# Tuning a nanobody against the UPF0235 protein OsccyDRAFT_1510

The starting design is a 118-residue nanobody modelled against the strands and neighbouring loops of its target, the bacterial UPF0235 protein OsccyDRAFT_1510.

Target sequence: MFCVAIILQVKVKPNSRVSLLEQMPDGNWLARLKSPPVDGKANAELLALVAKHFRCPKSAVTIKSGQSGRTKFLVINPPTD

Starting design: EVQLVESGGGLVQAGGSLRLSCAASGFTSSILYMGWYRQAPGKQRVVVASILKDGPPKYPDSVKGRFTISRDNAKNTVYLQMNSLKPEDTAVYYCAKFEDSYDEELHWGQGTQVTVSS

Computed backbone of the complex, before any changes:
Amino acid sequence: MFCVAIILQVKVKPNSRVSLLEQMPDGNWLARLKSPPVDGKANAELLALVAKHFRCPKSAVTIKSGQSGRTKFLVINPPTD
Amino acid sequence: EVQLVESGGGLVQAGGSLRLSCAASGFTSSILYMGWYRQAPGKQRVVVASILKDGPPKYPDSVKGRFTISRDNAKNTVYLQMNSLKPEDTAVYYCAKFEDSYDEELHWGQGTQVTVSS
Repeated sequence: MFCVAIILQVKVKPNSRVSLLEQMPDGNWLARLKSPPVDGKANAELLALVAKHFRCPKSAVTIKSGQSGRTKFLVINPPTD
Repeated sequence: EVQLVESGGGLVQAGGSLRLSCAASGFTSSILYMGWYRQAPGKQRVVVASILKDGPPKYPDSVKGRFTISRDNAKNTVYLQMNSLKPEDTAVYYCAKFEDSYDEELHWGQGTQVTVSS
């Protein structure tokens, strides 16, 4: 399954017991992260989870910042053929 | 207020074609992302076509070569041309739009049913 260009709306729960990404029934996402929300650790874990789930390189995944701290928008823009 | 309305769904025989439309109403600002998704009963909602900014359209392998996303900016409308339809394409199809900066929310339409019979 190859990456496609998408924007994910992800609600983030840091300091969780598990590192887990799941899609909610409305098509948006929930990420539970073990990392605390400091020093970019939570963001690094989030990027890794998303890249793994969509089977794309981490370089194809960007966090779009600028909104509330618990909701993130991620852009996945892999190269095309 | 932004509202997205999908249309063009229906019942079609395998091998047939449909063209879906997604009309935006209300105020819309600079649009970063437009996409088409589908959801079959009991399945997750998955992307089938996307355009990011002014980049090229992208498709998963399951529909590549059969589906084409396009847009008409003057009409604020996005289309999905679906050719060579298969029964496994049966789903509710949703359009999605994400606006840059001022309305940072992923907007969804209410969906249009596509049913492909054998």

Numbering is sequential along each chain, not by an antibody scheme. Every structure and change in binding here is a prediction, not a measurement.

The binder's Leu32 and Tyr33 (CDR1) and Phe98 (CDR3) gather around target Ile7, while its Asp100 forms a salt bridge with target Lys64. In CDR2, Ser50 hydrogen-bonds to the backbone of target Ala5, Leu52 rests on target Val75 and Asn77, and Lys58 hydrogen-bonds to target Asn77 and the Pro78 backbone. From the framework, Val47 and Pro60 cover target Val4, and Gln44 and Arg45 meet target Gln23.

## Y33F and G55R

Problem: Would the Y33F/G55R variant be predicted to bind more weakly than the starting design, or more strongly?

Solution: It is predicted to bind more strongly, and it becomes the running best. Without the hydroxyl, binder residue 33 loses target Ala5 but stays against Ile6 and Ile7, nonpolar partners that suit phenylalanine. Where glycine made no lasting contact, the binder's Arg55 hydrogen-bonds to target Asn77 and the Pro78 backbone, and its Lys58 releases Asn77. Either mutation could supply the gain.

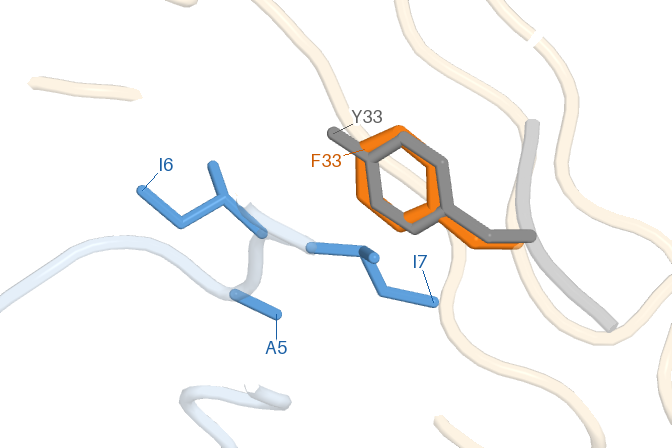
Y33F beside target Ala5, Ile6 and Ile7, with the old side chain gray, the new one orange and target residues blue. Dashes in these pictures mark polar contacts in a single prediction; the discussion ignores those that don't recur across predictions.

## R55H and L106N

Problem: Is the R55H/L106N variant an improvement over the running best?

Solution: No, it is predicted to be a large step backward, with no reliable binding pose. Histidine may be too short for the hydrogen bonds of binder Arg55. In CDR3, polar asparagine replaces a leucine that grazes nonpolar target Ile7 and Phe73.

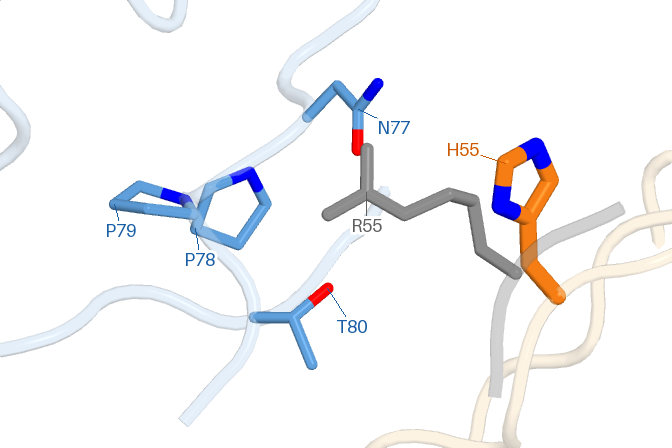
R55H overlaid on the earlier pose, near target Asn77 and Pro78.

## E105Y and L106G

Problem: Say what E105Y and L106G do to the interaction.

Solution: They are expected to loosen it greatly, and the binder's placement becomes uncertain. Both original residues only brush target Gln9 and Phe73, so their contacts explain little. Glycine may make CDR3 too flexible, or tyrosine may be hard to accommodate.

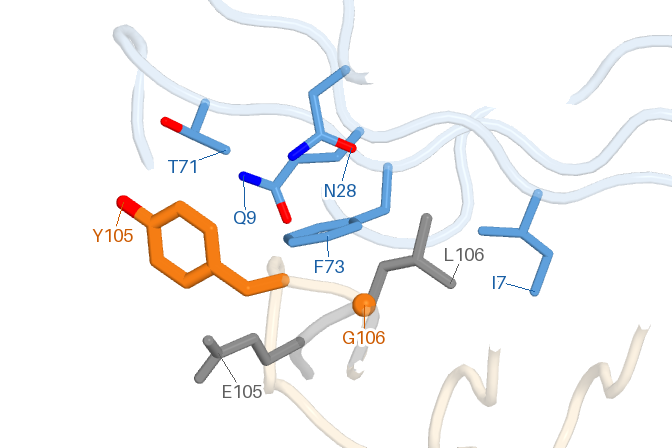
E105Y and L106G overlaid on the earlier pose, near target Ile7, Gln9 and Phe73.

## F33L and F98Y

Problem: Is the F33L/F98Y variant modelled as a stronger or weaker binder than the running best?

Solution: Weaker, by prediction, and its pose is unsure. Both binder phenylalanines lie against target Ile7. Leucine offers less flat surface, and tyrosine brings a hydroxyl that is costly to bury without a partner, so either could disturb this nonpolar cluster.

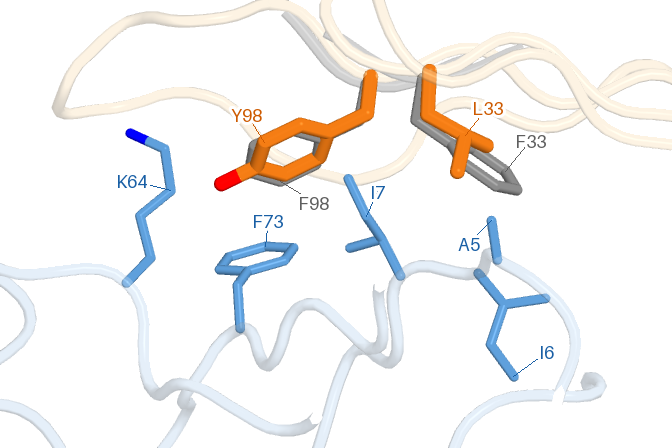
F33L and F98Y beside target Ile6, Ile7, Lys64 and Phe73.

## F33P and F98G

Problem: Compare the F33P/F98G variant with the running best: which is expected to bind more tightly?

Solution: The running best, by a wide computed margin. The variant has no dependable pose. Removing both rings probably strips away packing against target Ile6, Ile7 and Phe73, and proline and glycine may also alter the binder's backbone.

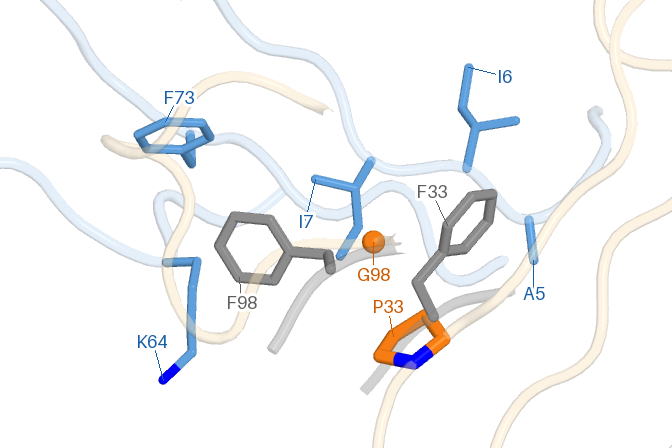
F33P and F98G overlaid on the earlier pose, near target Ile6, Ile7 and Phe73.

## L52V and Y59I

Problem: Would the L52V/Y59I variant be predicted to bind more weakly than the running best, or more strongly?

Solution: More weakly, as computed. The binder's shorter Val52 keeps target Asn77 but misses Val75, and its Ile59 loses tyrosine's faint touch on target Val4. Binder Leu32 also leaves target Ile7. New contacts, including those of binder Tyr37 with target Ile6 and the Ile7 backbone, apparently do not compensate.

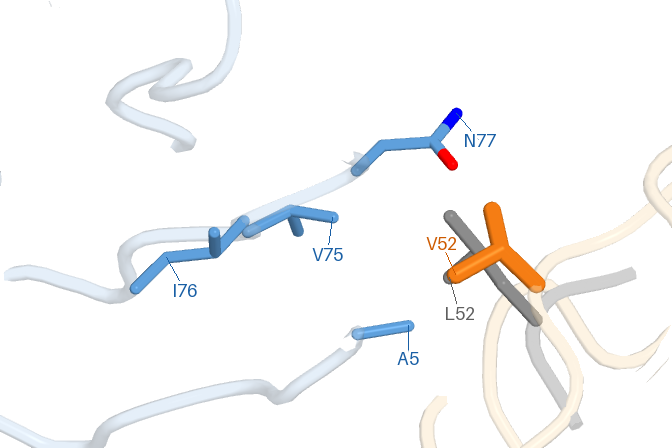
L52V beside target Val75 and Asn77.

## L32T and F98M

Problem: Is the L32T/F98M variant an improvement over the running best?

Solution: No, modelled binding falls sharply, and no trustworthy pose emerges. Binder Leu32 and Phe98 both press against target Ile7 and Lys64. Threonine is smaller and more polar, and methionine trades a rigid ring for a flexible chain, so they plausibly cover this patch less well.

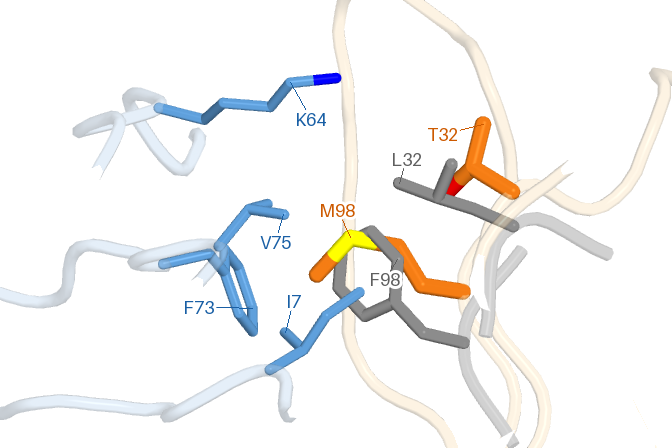
L32T and F98M beside target Ile7, Lys64 and Phe73.

## S50Y and P56E

Problem: Say what S50Y and P56E do to the interaction.

Solution: They loosen it severely in the prediction, leaving the pose unresolved. Binder Ser50 sits close enough to hydrogen-bond to the backbone of target Ala5, so tyrosine probably lacks room. Binder Pro56 has no stable target contact, though it may help shape CDR2.

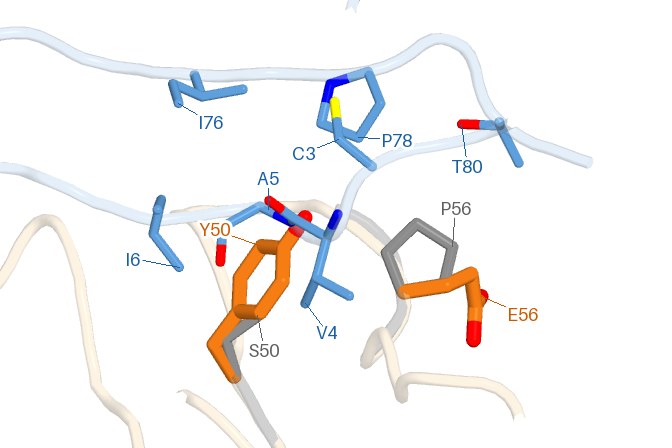
S50Y and P56E overlaid on the earlier pose, near target Ala5, Ile6 and Pro78.

## K58N and E104P

Problem: Is the K58N/E104P variant modelled as a stronger or weaker binder than the running best?

Solution: Much stronger, as computed, and both mutations carry forward. Binder Lys58 only skims the target in the preceding design, whereas the compact Asn58 settles against target Val4 and Ala5 and hydrogen-bonds to the Ala5 backbone. Binder Pro104 replaces a scarcely engaged glutamate and lies against target Gly66 and Phe73, perhaps also stiffening CDR3. Elsewhere, binder Asp103 gains target Gln67, while binder Leu32 loses target Lys64. The two mutations' contributions cannot be separated.

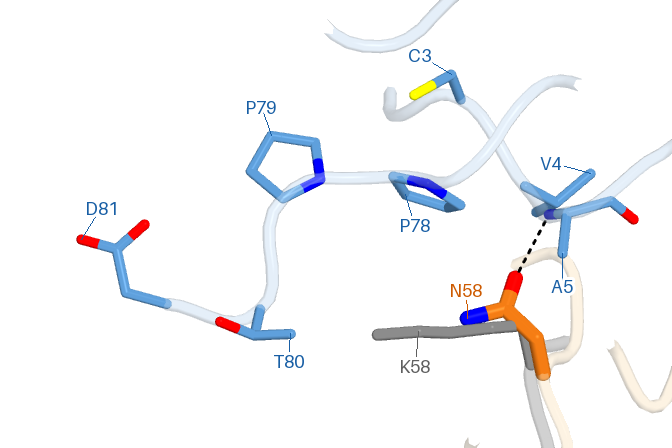
K58N beside target Val4, Ala5 and Pro78.

## N58Y and L106T

Problem: Compare the N58Y/L106T variant with the running best: which is expected to bind more tightly?

Solution: The running best is predicted to bind far more tightly, and the variant cannot be placed reliably. Tyrosine may be too bulky for asparagine's spot beside target Val4 and Ala5. Threonine shortens binder residue 106, where leucine leans on target Gln9.

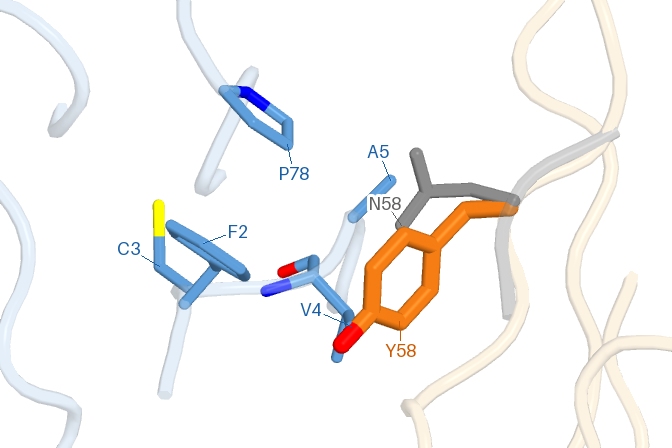
N58Y overlaid on the earlier pose, near target Val4 and Ala5.

## D100E and D103E

Problem: Would the D100E/D103E variant be predicted to bind more weakly than the running best, or more strongly?

Solution: It is expected to bind more strongly, making it the new running best. Binder Glu100 keeps the salt bridge to target Lys64 and now also packs against it, plausibly through its extra methylene. Binder Glu103 gives up aspartate's contact with target Gln67. The binder's Leu32, Leu52 and Trp108 gain packing with target Lys64, Ala5 and Gly27 respectively, while its Leu106 loses packing with target Gln9, so the benefit may be spread across the interface.

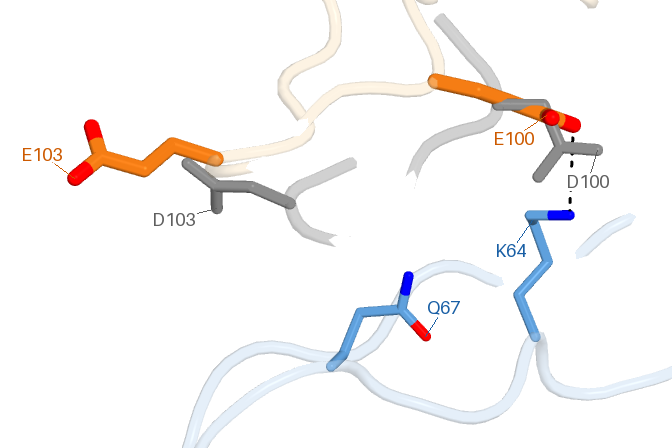
D100E and D103E beside target Lys64 and Gln67.

## D54G and Y102D

Problem: Is the D54G/Y102D variant an improvement over the running best?

Solution: No, it is predicted to be on par, and is not kept. Neither binder position holds onto the target before or after, which probably explains why changes in size and charge are tolerated.

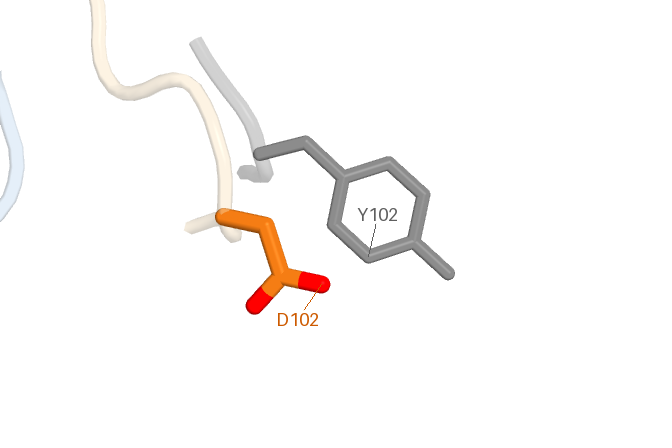
Y102D, with no target residue near enough to draw.

## S29G and S101G

Problem: Say what S29G and S101G do to the interaction.

Solution: Nothing notable; the modelled interaction holds, and the running best stays. Neither the serines nor the glycines engage the target persistently. Binder Leu106 exchanges a backbone hydrogen bond with target Gln9 for packing against it.

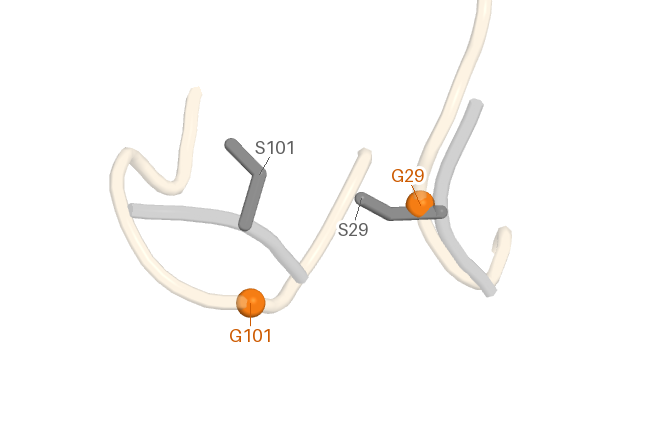
S29G and S101G, with no target residue near enough to draw.

## E100W and E105T

Problem: Is the E100W/E105T variant modelled as a stronger or weaker binder than the running best?

Solution: Far weaker, by prediction, with no settled pose. Bulky, neutral tryptophan cannot reproduce the charge pairing of binder Glu100 with target Lys64. Binder Glu105 only grazes target Gln9 and Phe73, but its replacement may contribute too.

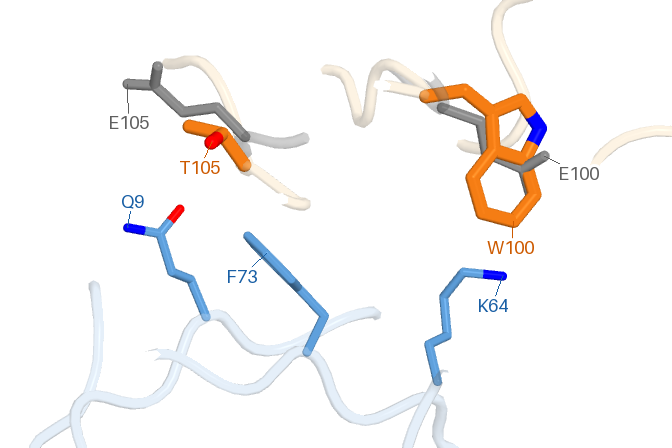
E100W and E105T overlaid on the earlier pose, near target Gln9, Lys64 and Phe73.

## S50Y and R55L

Problem: Compare the S50Y/R55L variant with the running best: which is expected to bind more tightly?

Solution: The running best, by a large predicted margin, and the variant's pose is doubtful. Tyrosine again may crowd target Ala5, while leucine's side chain cannot make arginine's hydrogen bonds to target Asn77 and Pro78.

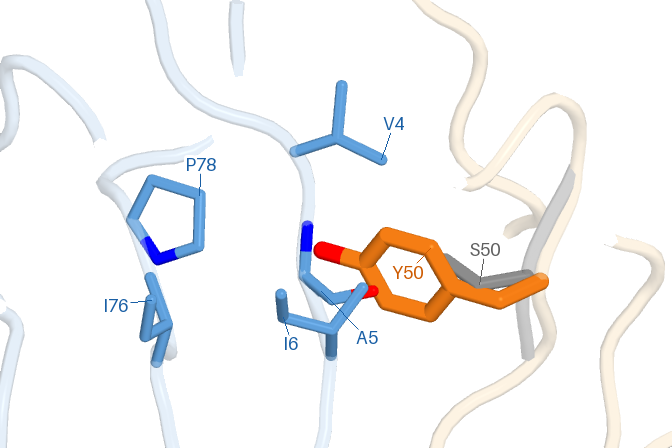
S50Y overlaid on the earlier pose, near target Val4, Ala5 and Ile6.

## F33Y and S50N

Problem: Would the F33Y/S50N variant be predicted to bind more weakly than the running best, or more strongly?

Solution: Much more weakly, as modelled. The local contacts do not explain it: binder Tyr33 still meets target Ile6 and Ile7, and binder Asn50 keeps the bond to target Ala5 and adds packing. In the framework, Tyr37 gains target Ile6, but Val47 and Pro60 both lose target Val4. The larger side chains may shift how the binder sits.

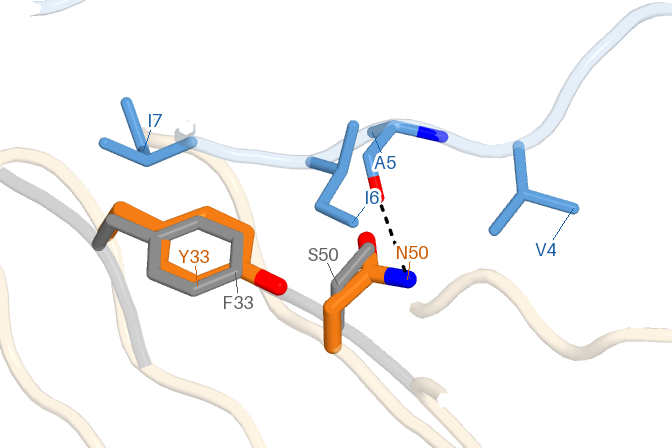
F33Y and S50N beside target Val4, Ala5, Ile6 and Ile7.

## R55G and N58K

Problem: Is the R55G/N58K variant an improvement over the running best?

Solution: No, it is a computed step backward. Both binder positions revert to their starting residues. Gly55 forfeits the hydrogen bonds to target Asn77 and Pro78, and Lys58 merely brushes target Val4 and Ala5. CDR2 thus seems less well anchored to both target loops.

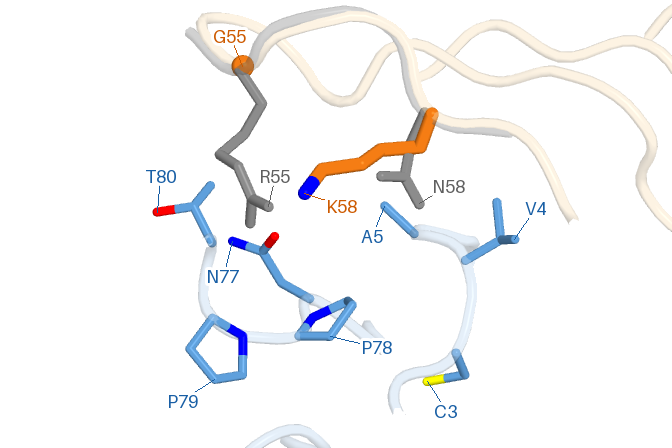
R55G and N58K beside target Val4, Ala5, Asn77 and Pro78.

## F33T and F98Y

Problem: Say what F33T and F98Y do to the interaction.

Solution: They are predicted to loosen it greatly, leaving no reliable pose. Threonine removes the binder ring that lies against target Ile6 and Ile7, and tyrosine adds a hydroxyl to the one beside target Ile7 and Phe73. Together they probably weaken the nonpolar cluster.

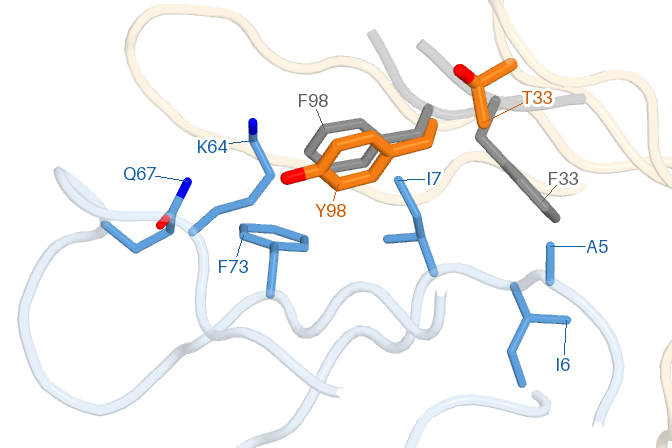
F33T and F98Y overlaid on the earlier pose, near target Ile6, Ile7 and Phe73.

## N58G and P104T

Problem: Is the N58G/P104T variant modelled as a stronger or weaker binder than the running best?

Solution: Neither; it is predicted to be about on par, and the running best stays. Yet binder Gly58 and Thr104 only skim target Val4 and Phe73 respectively, and binder Glu100 loses its salt bridge to target Lys64. The contacts do not account for this tolerance. Perhaps the earlier K58N/E104P gain owes more to removing lysine or glutamate than to the contacts added.

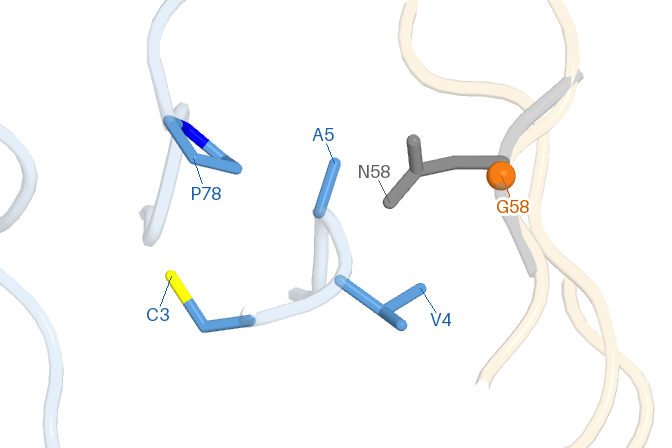
N58G beside target Val4 and Ala5.

## The resulting design

The best design overall is the D100E/D103E variant, which also carries Y33F, G55R, K58N and E104P. It is predicted to bind far better than the start, with a confidently modelled interface.

Final sequence: EVQLVESGGGLVQAGGSLRLSCAASGFTSSILFMGWYRQAPGKQRVVVASILKDRPPNYPDSVKGRFTISRDNAKNTVYLQMNSLKPEDTAVYYCAKFEESYEPELHWGQGTQVTVSS

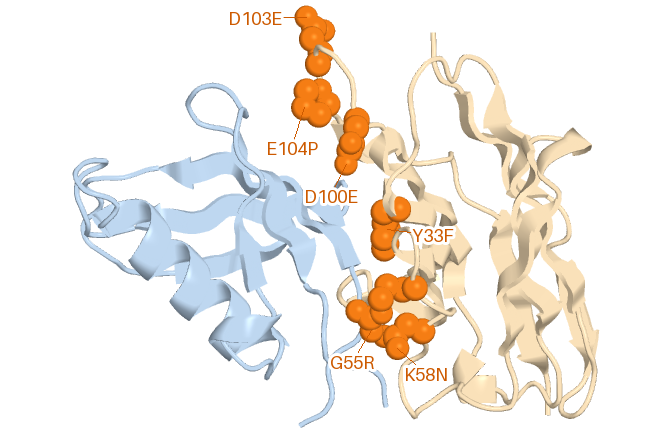
The final complex, with the target pale blue, the binder pale orange and side chains that differ from the start as orange spheres.

## What this target wants

The predictions favor nonpolar cover over target Ile6, Ile7, Phe73 and Val75, supplied by binder Leu32, Phe33, Leu52 and Phe98, with framework Val47 and Pro60 on target Val4. Around that core, they favor the binder's small Ser50 against the backbone of target Ala5, a long hydrogen-bond donor such as its Arg55 toward target Asn77 and Pro78, and its Glu100 beside target Lys64. Compact residues suit binder positions 58 and 104, while positions 29, 54, 101 and 102 tolerate the changes tried.

The predictions disfavor shrinking the nonpolar cluster or making it more polar, enlarging binder residue 50, placing large aromatics at 58 or 100, and replacing binder Glu105 or Leu106. Because the mutations come in pairs, each single-position preference remains an inference.